The target was a bacterial HicA family toxin from a type II toxin-antitoxin system: MKREKLLAKARNNPKGLRFADLCKLAEDYGFRFRRQEGSHRIFRRDGVPRRLNFQPGRNGMAKEYQVHQLLELIDEYGEEG

The starting binder was an antibody Fv: VH: EVQLQESGPSLVKPSQTLSLTCSVTGDSLKGIKISWIRKFPGNKLEYMGYIRGKDETFYHPSLKSRISITRDTSKNQYYLQLNSVTTEDTATYYCARGRLSYWGQGTSVTVSS VL: DIVLTQSPATLSVTPGDSVSLSCRASQSVSMVLHWYQQKSHESPRLLIKYVDELESGIPSRFSGSGSGTDFTLSINSVETEDFGMYFCQQSYTLPYTFGGGTKLEIK

Here is the predicted structure of the unmutated complex.
Amino acid sequence: MKREKLLAKARNNPKGLRFADLCKLAEDYGFRFRRQEGSHRIFRRDGVPRRLNFQPGRNGMAKEYQVHQLLELIDEYGEEG
Amino acid sequence: EVQLQESGPSLVKPSQTLSLTCSVTGDSLKGIKISWIRKFPGNKLEYMGYIRGKDETFYHPSLKSRISITRDTSKNQYYLQLNSVTTEDTATYYCARGRLSYWGQGTSVTVSS
Amino acid sequence: DIVLTQSPATLSVTPGDSVSLSCRASQSVSMVLHWYQQKSHESPRLLIKYVDELESGIPSRFSGSGSGTDFTLSINSVETEDFGMYFCQQSYTLPYTFGGGTKLEIK
């Protein structure tokens, strides 16, 4: 799925995003996987001081507020990362 | 560091158009979201709307018929236009970046005859 | 629109007291609830994101808790610099909305 389509999906229905899609969306917008700490996956993007820390929700879904956290950083630091 | 500064008239007459500018200084970023928020007398805050990448906008439904948010990327400036103002539009107007992480200093606008 | 109701409207305390400020949402905002401080003649300052994530540079005496519809900002041992207005804000759904505020003032 093209990154713009995935971004629109996340923006339109953040509670319907799967965890794997959350991680893919982060990577599509410049956040690189750094390590896994237990069930947590840690991502960083050059030029963005805040790290993303994702943990799977129930049934393979993203935790809704973590989708919001990713969308906030894309909004704040730009879509060209 | 990114800084935001609102500017525009401090006094506008009823039925006129309020026009404000948010000047953004610091690192140039593409596709950032800029929001406008106002604070009424009595400390009530209202989210007015945003502009973000590819000129996508959102306007508060109560303002949709008279608000316009635009930008000039070459000047790194963002604009608020509010048509047909009344005294109820008297407020301090702020621009903010992202999901309201960084706010400008605000500009006070009085709508009066 | 999601209504955020803050209580109390005013809280009068002596420096050194510990306090809790309430924010209740008219429907669930999940964990997408933030807290701002606004002192006289200043812009709002972000204190806490996503219920409990302390913003960089904010003293550790500030903390947050809650989820869904019921949220709390706690200040452990209030300092003189803490007096002012406190607002909760949700960015779960548009339009984003703010609570009516709690004024923290010296007793």

The site centred on an acidic, largely helical stretch from target Glu64 to Glu80, flanked by target Arg11 and Arg50. The heavy chain (HC) covered the end around target Asp75, and the light chain (LC) the end around target Tyr65. Numbering runs sequentially along each chain, and residues without an HC or LC label are the target's. All structures and binding outcomes here were computed, not measured. Each variant was compared with the parent sequence, the best design up to that point.

For HC p.Arg52Pro + LC p.Tyr92Ser, predicted affinity fell sharply. HC Arg52, in CDR-H2, had rested against Arg11, and LC Tyr92, in CDR-L3, had hydrogen-bonded to Glu64. The variant could not be placed reliably on the target, so its contacts were unknown. Proline restricts the backbone and may have distorted the loop.

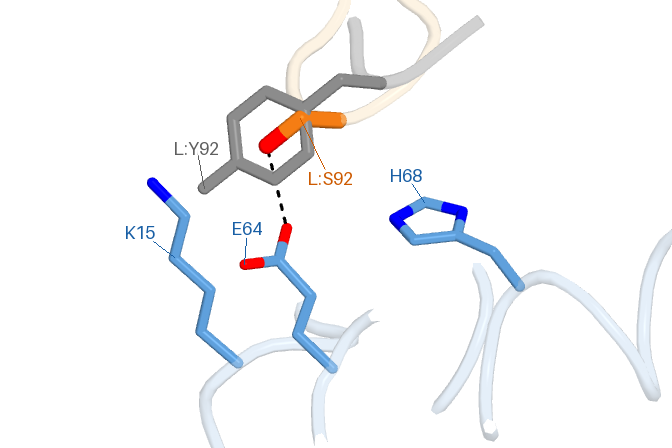
LC p.Tyr92Ser near Lys15, Glu64 and His68, with the old side chain gray, the new one orange and target residues blue. Each close-up shows one of several predicted models, with close polar atoms joined by dashes; the description keeps to bonds found in a majority of the models.

The HC p.Lys33Met + LC p.Val51Ala variant showed greatly improved binding in the model and became the parent sequence. In CDR-H1, methionine gave up lysine's salt bridge to Asp75 but kept the packing and backbone hydrogen bond. HC Arg52 now paired with Asp75, and HC Ile32 settled against Glu76. Removing one positive charge may have let another reach the acid, although LC position 51, with no steady contact either way, could have contributed indirectly.

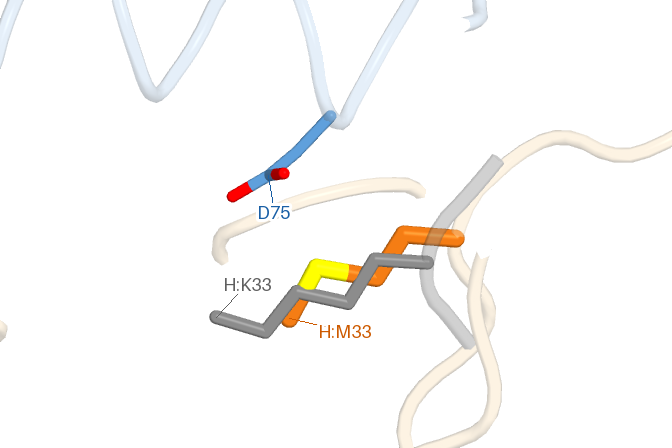
HC p.Lys33Met beside Asp75.

The sequence containing HC p.Arg99Tyr + LC p.Lys49Tyr was predicted to bind far more loosely. HC Arg99, in CDR-H3, had hydrogen-bonded to His68 and formed a salt bridge with Asp75, while framework LC Lys49 had paired with Glu72. The tyrosines still touched the target, the HC one hydrogen-bonding to Asp75, but both salt bridges were gone. Neutral rings were probably poor substitutes for positive charges on this acidic helix.

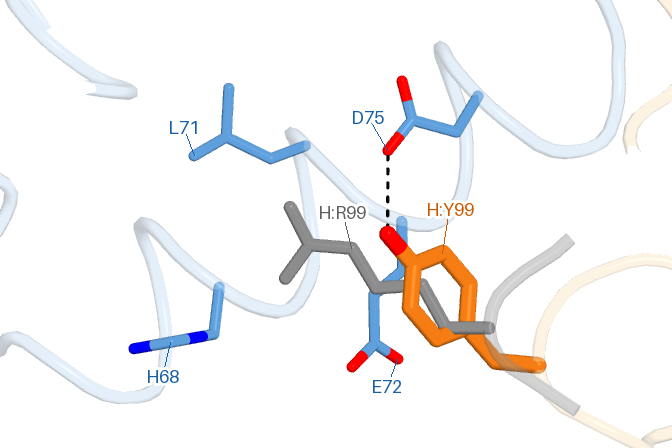
HC p.Arg99Tyr with His68, Leu71, Glu72 and Asp75.

By prediction, HC p.Leu29Arg + HC p.Lys54Arg made little difference to binding, and the parent sequence stayed. HC Arg29 kept leucine's contact with Tyr77 and added a hydrogen bond to the Gly47 backbone. Where HC Lys54 had grazed Glu4, arginine paired with Glu79 but also approached Arg11, so attraction and repulsion may have cancelled.

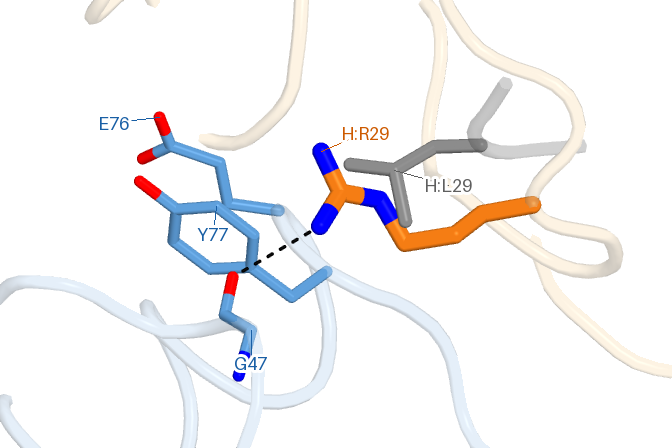
HC p.Leu29Arg with Gly47, Glu76 and Tyr77.

Following HC p.Leu100Gly + LC p.Asp52Asn, the binder was expected to hold the target more tightly, and both replacements were carried forward. Neither position made steady contact before or after, and HC Arg99 lost its packing on Leu71, so the contacts did not explain the gain. A more flexible CDR-H3, or less negative charge facing an acidic site, might have helped.

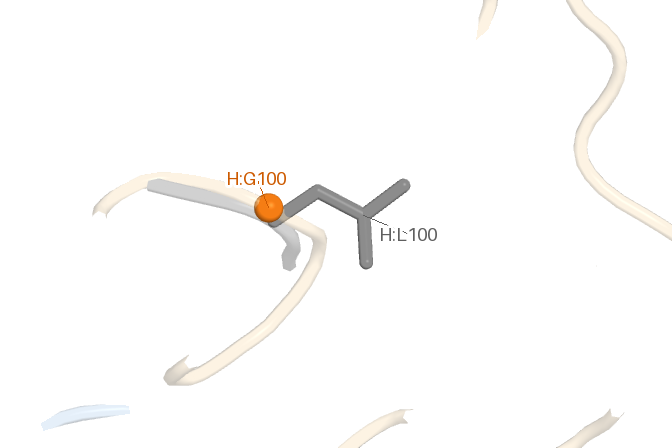
HC p.Leu100Gly, with no target residue close enough to draw.

Once LC p.Lys49Arg + LC p.Ser91His were introduced, modelled binding was about the same, and neither was kept. LC Arg49 preserved lysine's salt bridges to Glu72 and Glu76, suggesting that either basic residue could serve. LC His91, like the serine, only brushed the helix. LC His34 gained a hydrogen bond to Glu72, while HC Arg99 lost its bond to His68.

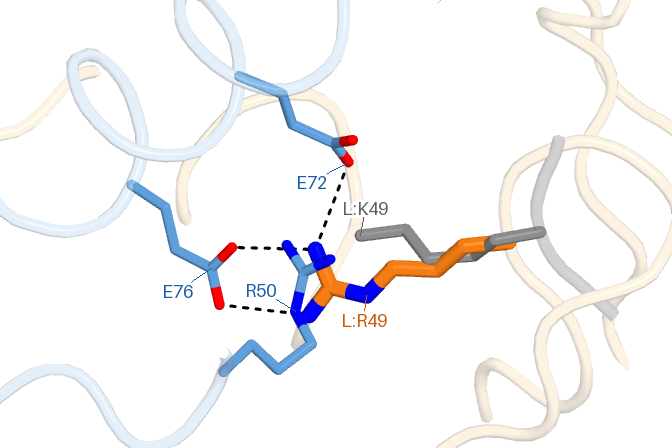
LC p.Lys49Arg with Arg50, Glu72 and Glu76.

With HC p.Arg52His + HC p.Arg99Asn, computed affinity dropped steeply. Both arginines had formed salt bridges with Asp75. The histidine instead packed against Ile74 and hydrogen-bonded to its backbone, and the asparagine hardly reached Asp75. Shorter, largely uncharged side chains thus left the aspartate without either partner, a plausible cause of the loss.

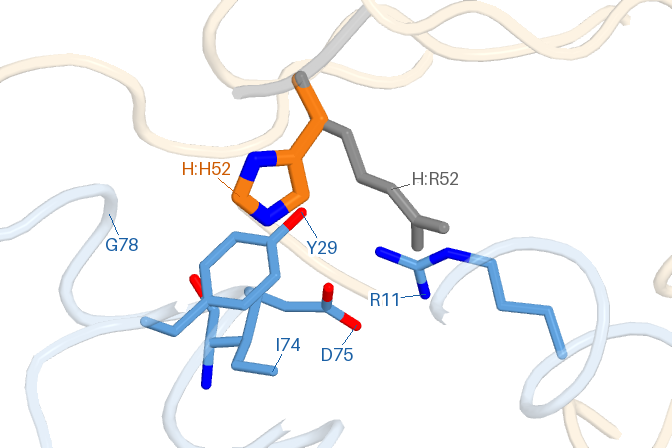
HC p.Arg52His with Arg11, Tyr29, Ile74, Asp75 and Gly78, the old binder superposed on the new pose.

The LC p.Ser30Phe + LC p.Lys49Asp variant showed reduced predicted binding. LC Phe30, in CDR-L1, merely skimmed Glu64, as serine had. LC Asp49 turned a repulsion with Arg50 into a salt bridge, but forfeited the bridges to Glu72 and Glu76 and put a negative charge beside Glu72. HC Arg99 also switched its salt bridge from Asp75 to Glu72. At LC position 49, complementing the acids seemed to matter more than accommodating Arg50.

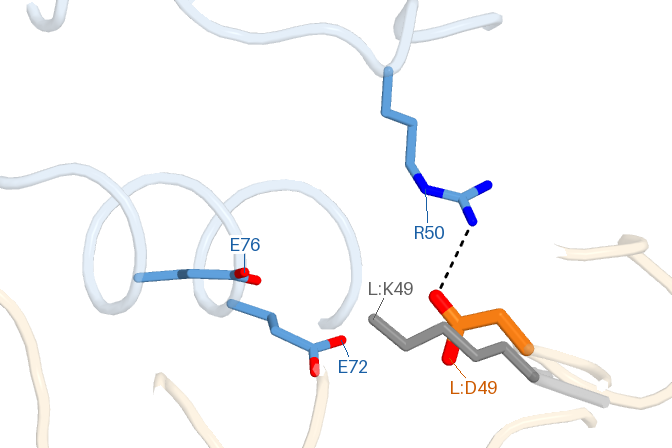
LC p.Lys49Asp with Arg50, Glu72 and Glu76.

The sequence containing HC p.Glu56Asp + HC p.Gly98Tyr bound much more loosely in the model. Aspartate, one methylene shorter, lost glutamate's salt bridge to Arg11. In CDR-H3, where glycine had scarcely met Glu76, tyrosine pressed against Asp75 and Glu76, while HC Ile32 lost Glu76 and Tyr77 and HC Arg97 lost Tyr77. The ring may have crowded out its neighbours, but the two effects could not be separated.

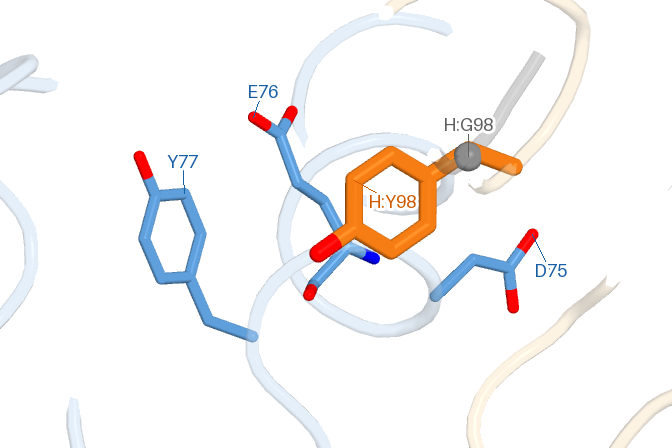
HC p.Gly98Tyr with Asp75, Glu76 and Tyr77.

According to the prediction, HC p.Arg52Ile + LC p.Glu55Asp made binding far weaker. Isoleucine touched Asp75 but could not replace arginine's salt bridge, and the shorter LC Asp55 no longer reached Arg50. The HC Glu56 bridge to Arg11 and the LC Lys49 bridge to Glu72 also disappeared, suggesting that these charges worked as interdependent networks.

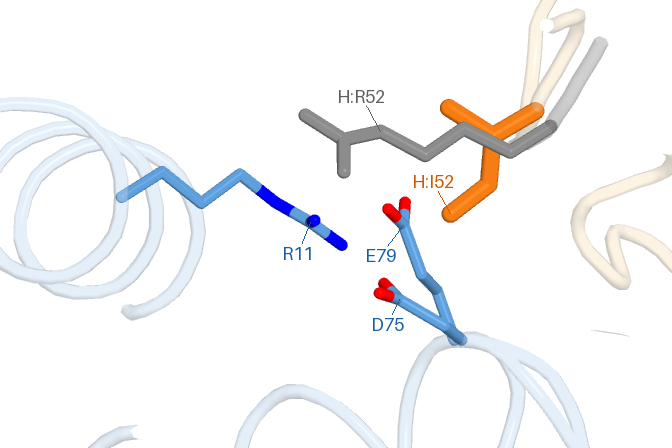
HC p.Arg52Ile with Arg11, Asp75 and Glu79.

Following HC p.Met33Lys + HC p.Arg52Tyr, the binder was expected to bind less tightly. The restored lysine paired with Asp75 again but lay near Arg11. Tyrosine traded arginine's salt bridge for packing against Leu7, Ile74 and Asp75. Supplying the positive charge from HC position 33 apparently did not make up for removing it from HC position 52.

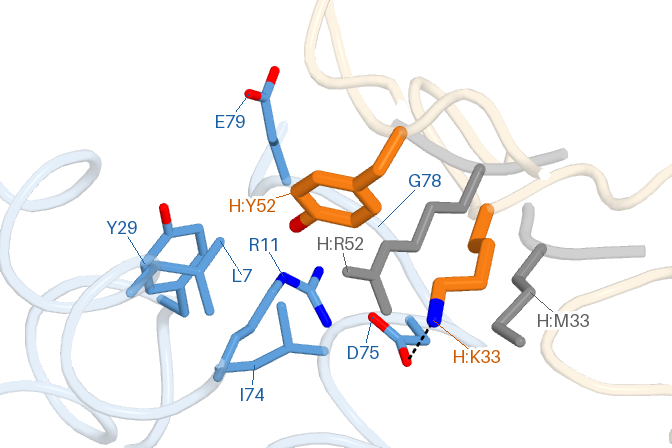
HC p.Arg52Tyr + HC p.Met33Lys with Leu7, Arg11, Tyr29, Ile74, Asp75, Gly78 and Glu79.

Once HC p.Ile32Glu + HC p.Met33Lys were introduced, the Fv became a far weaker binder in the calculation, with no trustworthy pose. HC Ile32 had packed against Glu76 and Tyr77, and HC Met33 against Asp75. Since HC Lys33 had allowed a pose in earlier designs, the glutamate was the likelier cause, putting a negative charge where a hydrophobic side chain had lain beside an acid.

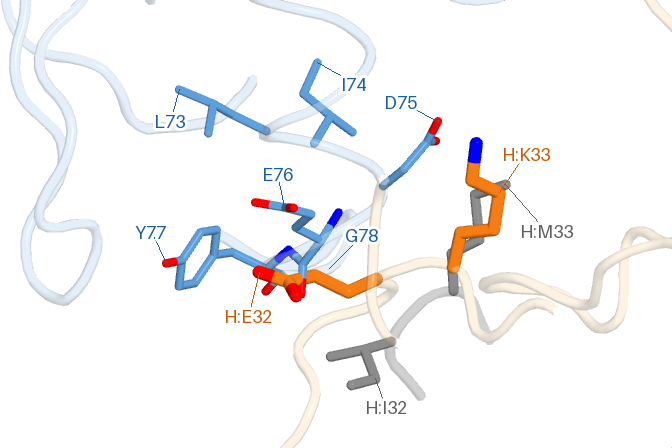
HC p.Ile32Glu + HC p.Met33Lys superposed on the earlier pose, with Leu73, Ile74, Asp75, Glu76, Tyr77 and Gly78.

For HC p.Gly53Lys + LC p.Glu55Trp, predicted affinity was essentially flat, leaving the parent sequence in place. In CDR-H2, lysine extended glycine's glancing contact with Glu79 into packing and added a salt bridge to Glu80. Tryptophan lay against Arg50 in place of glutamate's salt bridge. Elsewhere, packing on Tyr77 and the HC Arg99 bridge to Asp75 were lost, perhaps offsetting the gains.

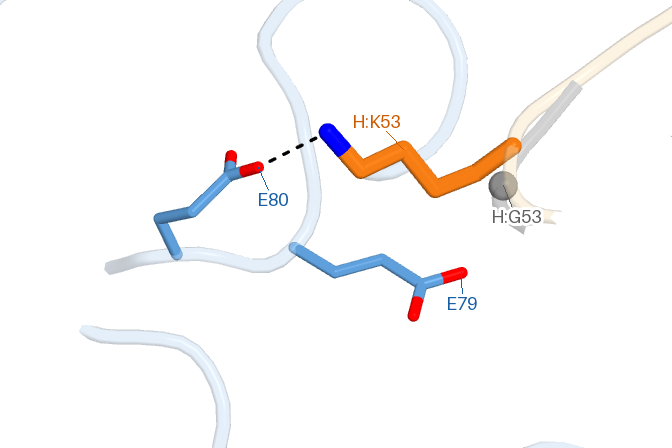
HC p.Gly53Lys with Glu79 and Glu80.

The HC p.Leu29Asn + LC p.Tyr50Lys variant showed reduced binding in the model. HC Asn29 still touched Tyr77. LC Tyr50, in CDR-L2, had lain across His68, Gln69 and Glu72, hydrogen-bonding to Glu72 and the His68 backbone. Lysine offered only a salt bridge to Glu72 and brought its charge near Arg50. The pose shifted and HC Ile32 lost its packing, suggesting that the ring had helped seat the Fv.

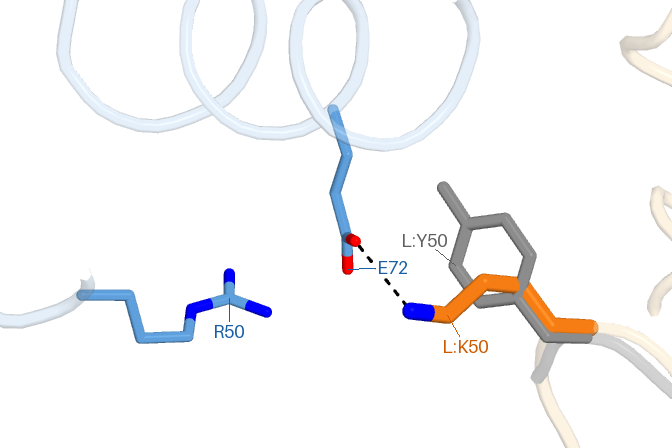
LC p.Tyr50Lys with Arg50 and Glu72, the old binder superposed on the new pose.

The sequence containing HC p.Gly53Ser + LC p.Ser30Asp was predicted to bind more tightly and became the parent sequence. HC Ser53 packed against and hydrogen-bonded to Glu79, which glycine had only grazed, and neighbouring HC Lys54 gained a salt bridge to the same residue. LC Asp30 turned a marginal contact into a hydrogen bond with the Tyr65 backbone, despite sitting near Glu64. Either or both ends of the site could have supplied the gain.

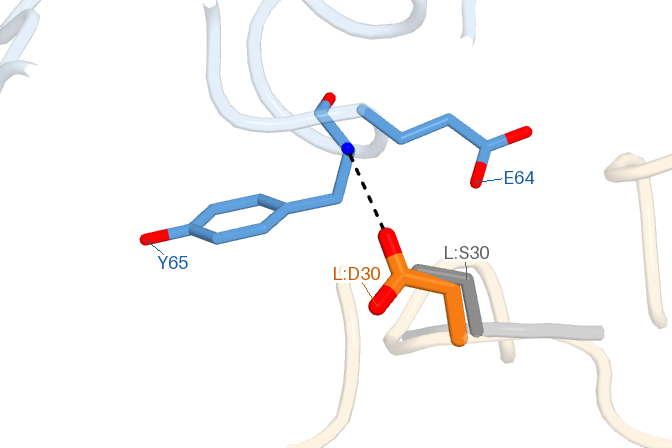
LC p.Ser30Asp with Glu64 and Tyr65.

On prediction, HC p.Lys54Arg + LC p.Tyr92Ser left binding much as it was, and neither was adopted. Arginine kept the Glu79 salt bridge while again approaching Arg11. Serine gave up tyrosine's hydrogen bond to Glu64 and most of its contact with Glu64 and His68. That tolerance pointed to HC Pro52 as the main problem in the first variant, although the parent sequence had since changed.

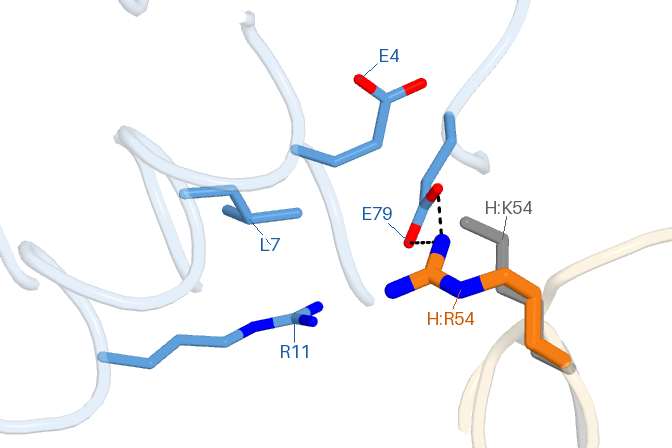
HC p.Lys54Arg with Glu4, Leu7, Arg11 and Glu79.

Following HC p.Arg52Phe + HC p.Arg99Asn, the binder was expected to bind far less tightly. Phenylalanine packed against Leu7, Ile74 and Asp75, much as tyrosine had, while asparagine lost arginine's contact with Glu72 and made no steady replacement. Both salt bridges to Asp75 were again missing, and hydrophobic contact did not appear to compensate.

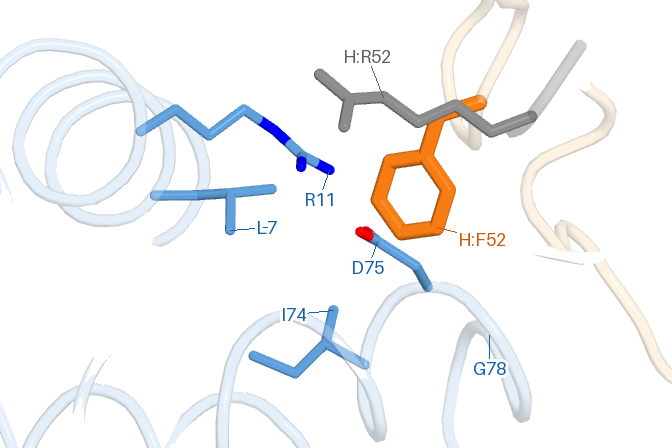
HC p.Arg52Phe with Leu7, Arg11, Ile74, Asp75 and Gly78.

Once HC p.Ser53Thr + LC p.Tyr92Phe were introduced, modelled binding was neither appreciably tighter nor weaker, and the parent sequence stood. Threonine preserved serine's hydrogen bond and packing with Glu79, although HC Lys54 lost its salt bridge. Phenylalanine still packed against Glu64 and His68 without tyrosine's hydrogen bond, again suggesting that this bond mattered little.

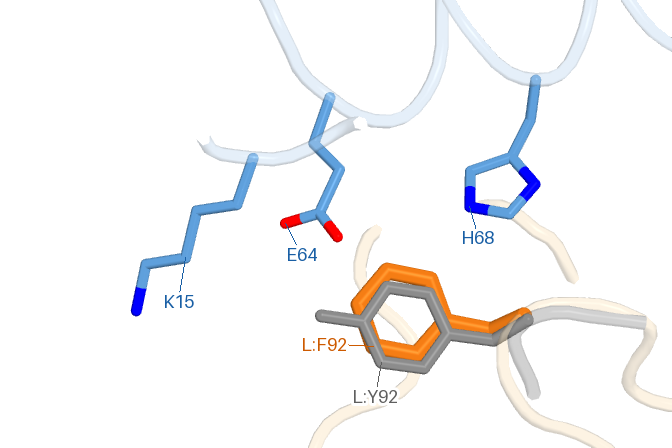
LC p.Tyr92Phe with Lys15, Glu64 and His68.

The best design overall carried HC p.Lys33Met + HC p.Gly53Ser + HC p.Leu100Gly + LC p.Ser30Asp + LC p.Val51Ala + LC p.Asp52Asn. It was predicted to bind far better than the starting Fv, with a confidently modelled interface.

Its sequence was: VH: EVQLQESGPSLVKPSQTLSLTCSVTGDSLKGIMISWIRKFPGNKLEYMGYIRSKDETFYHPSLKSRISITRDTSKNQYYLQLNSVTTEDTATYYCARGRGSYWGQGTSVTVSS VL: DIVLTQSPATLSVTPGDSVSLSCRASQSVDMVLHWYQQKSHESPRLLIKYANELESGIPSRFSGSGSGTDFTLSINSVETEDFGMYFCQQSYTLPYTFGGGTKLEIK

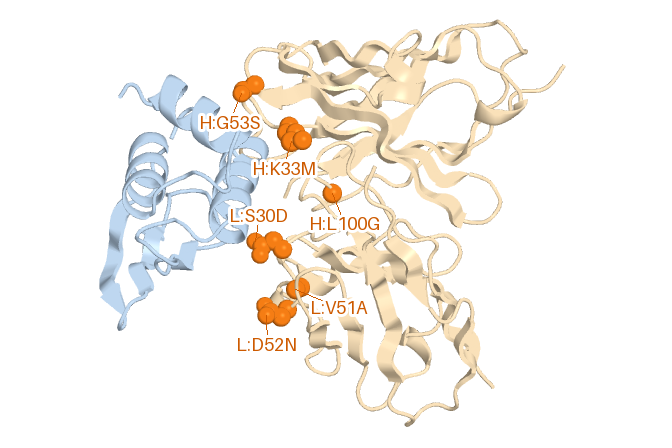
The final complex, with the target pale blue, the binder pale orange and side chains that differ from the start as orange spheres.

The predictions favored long, positive side chains facing the acidic helix: HC Arg52 and HC Arg99 at Asp75, and lysine or arginine at LC position 49 beside Glu72. Every variant that removed one of these charges fared worse, though each also carried a second replacement. Alongside them, the better designs had uncharged packing from HC Ile32 on Glu76 and Tyr77, HC Met33 on Asp75, and LC Tyr50 across His68, Gln69 and Glu72. At the edges, the models favored a small hydroxyl side chain at HC position 53 for Glu79, together with LC Asp30 at the Tyr65 backbone, while LC position 92 was permissive.

The predictions argued against an acid at HC position 32 or LC position 49, bulk at HC position 98, and lysine in place of LC Tyr50. They also disfavored variants that shortened HC Glu56 or LC Glu55 to aspartate, which failed to reach Arg11 and Arg50. Charge seemed useful only where the side chain could reach its partner without displacing the packing around it.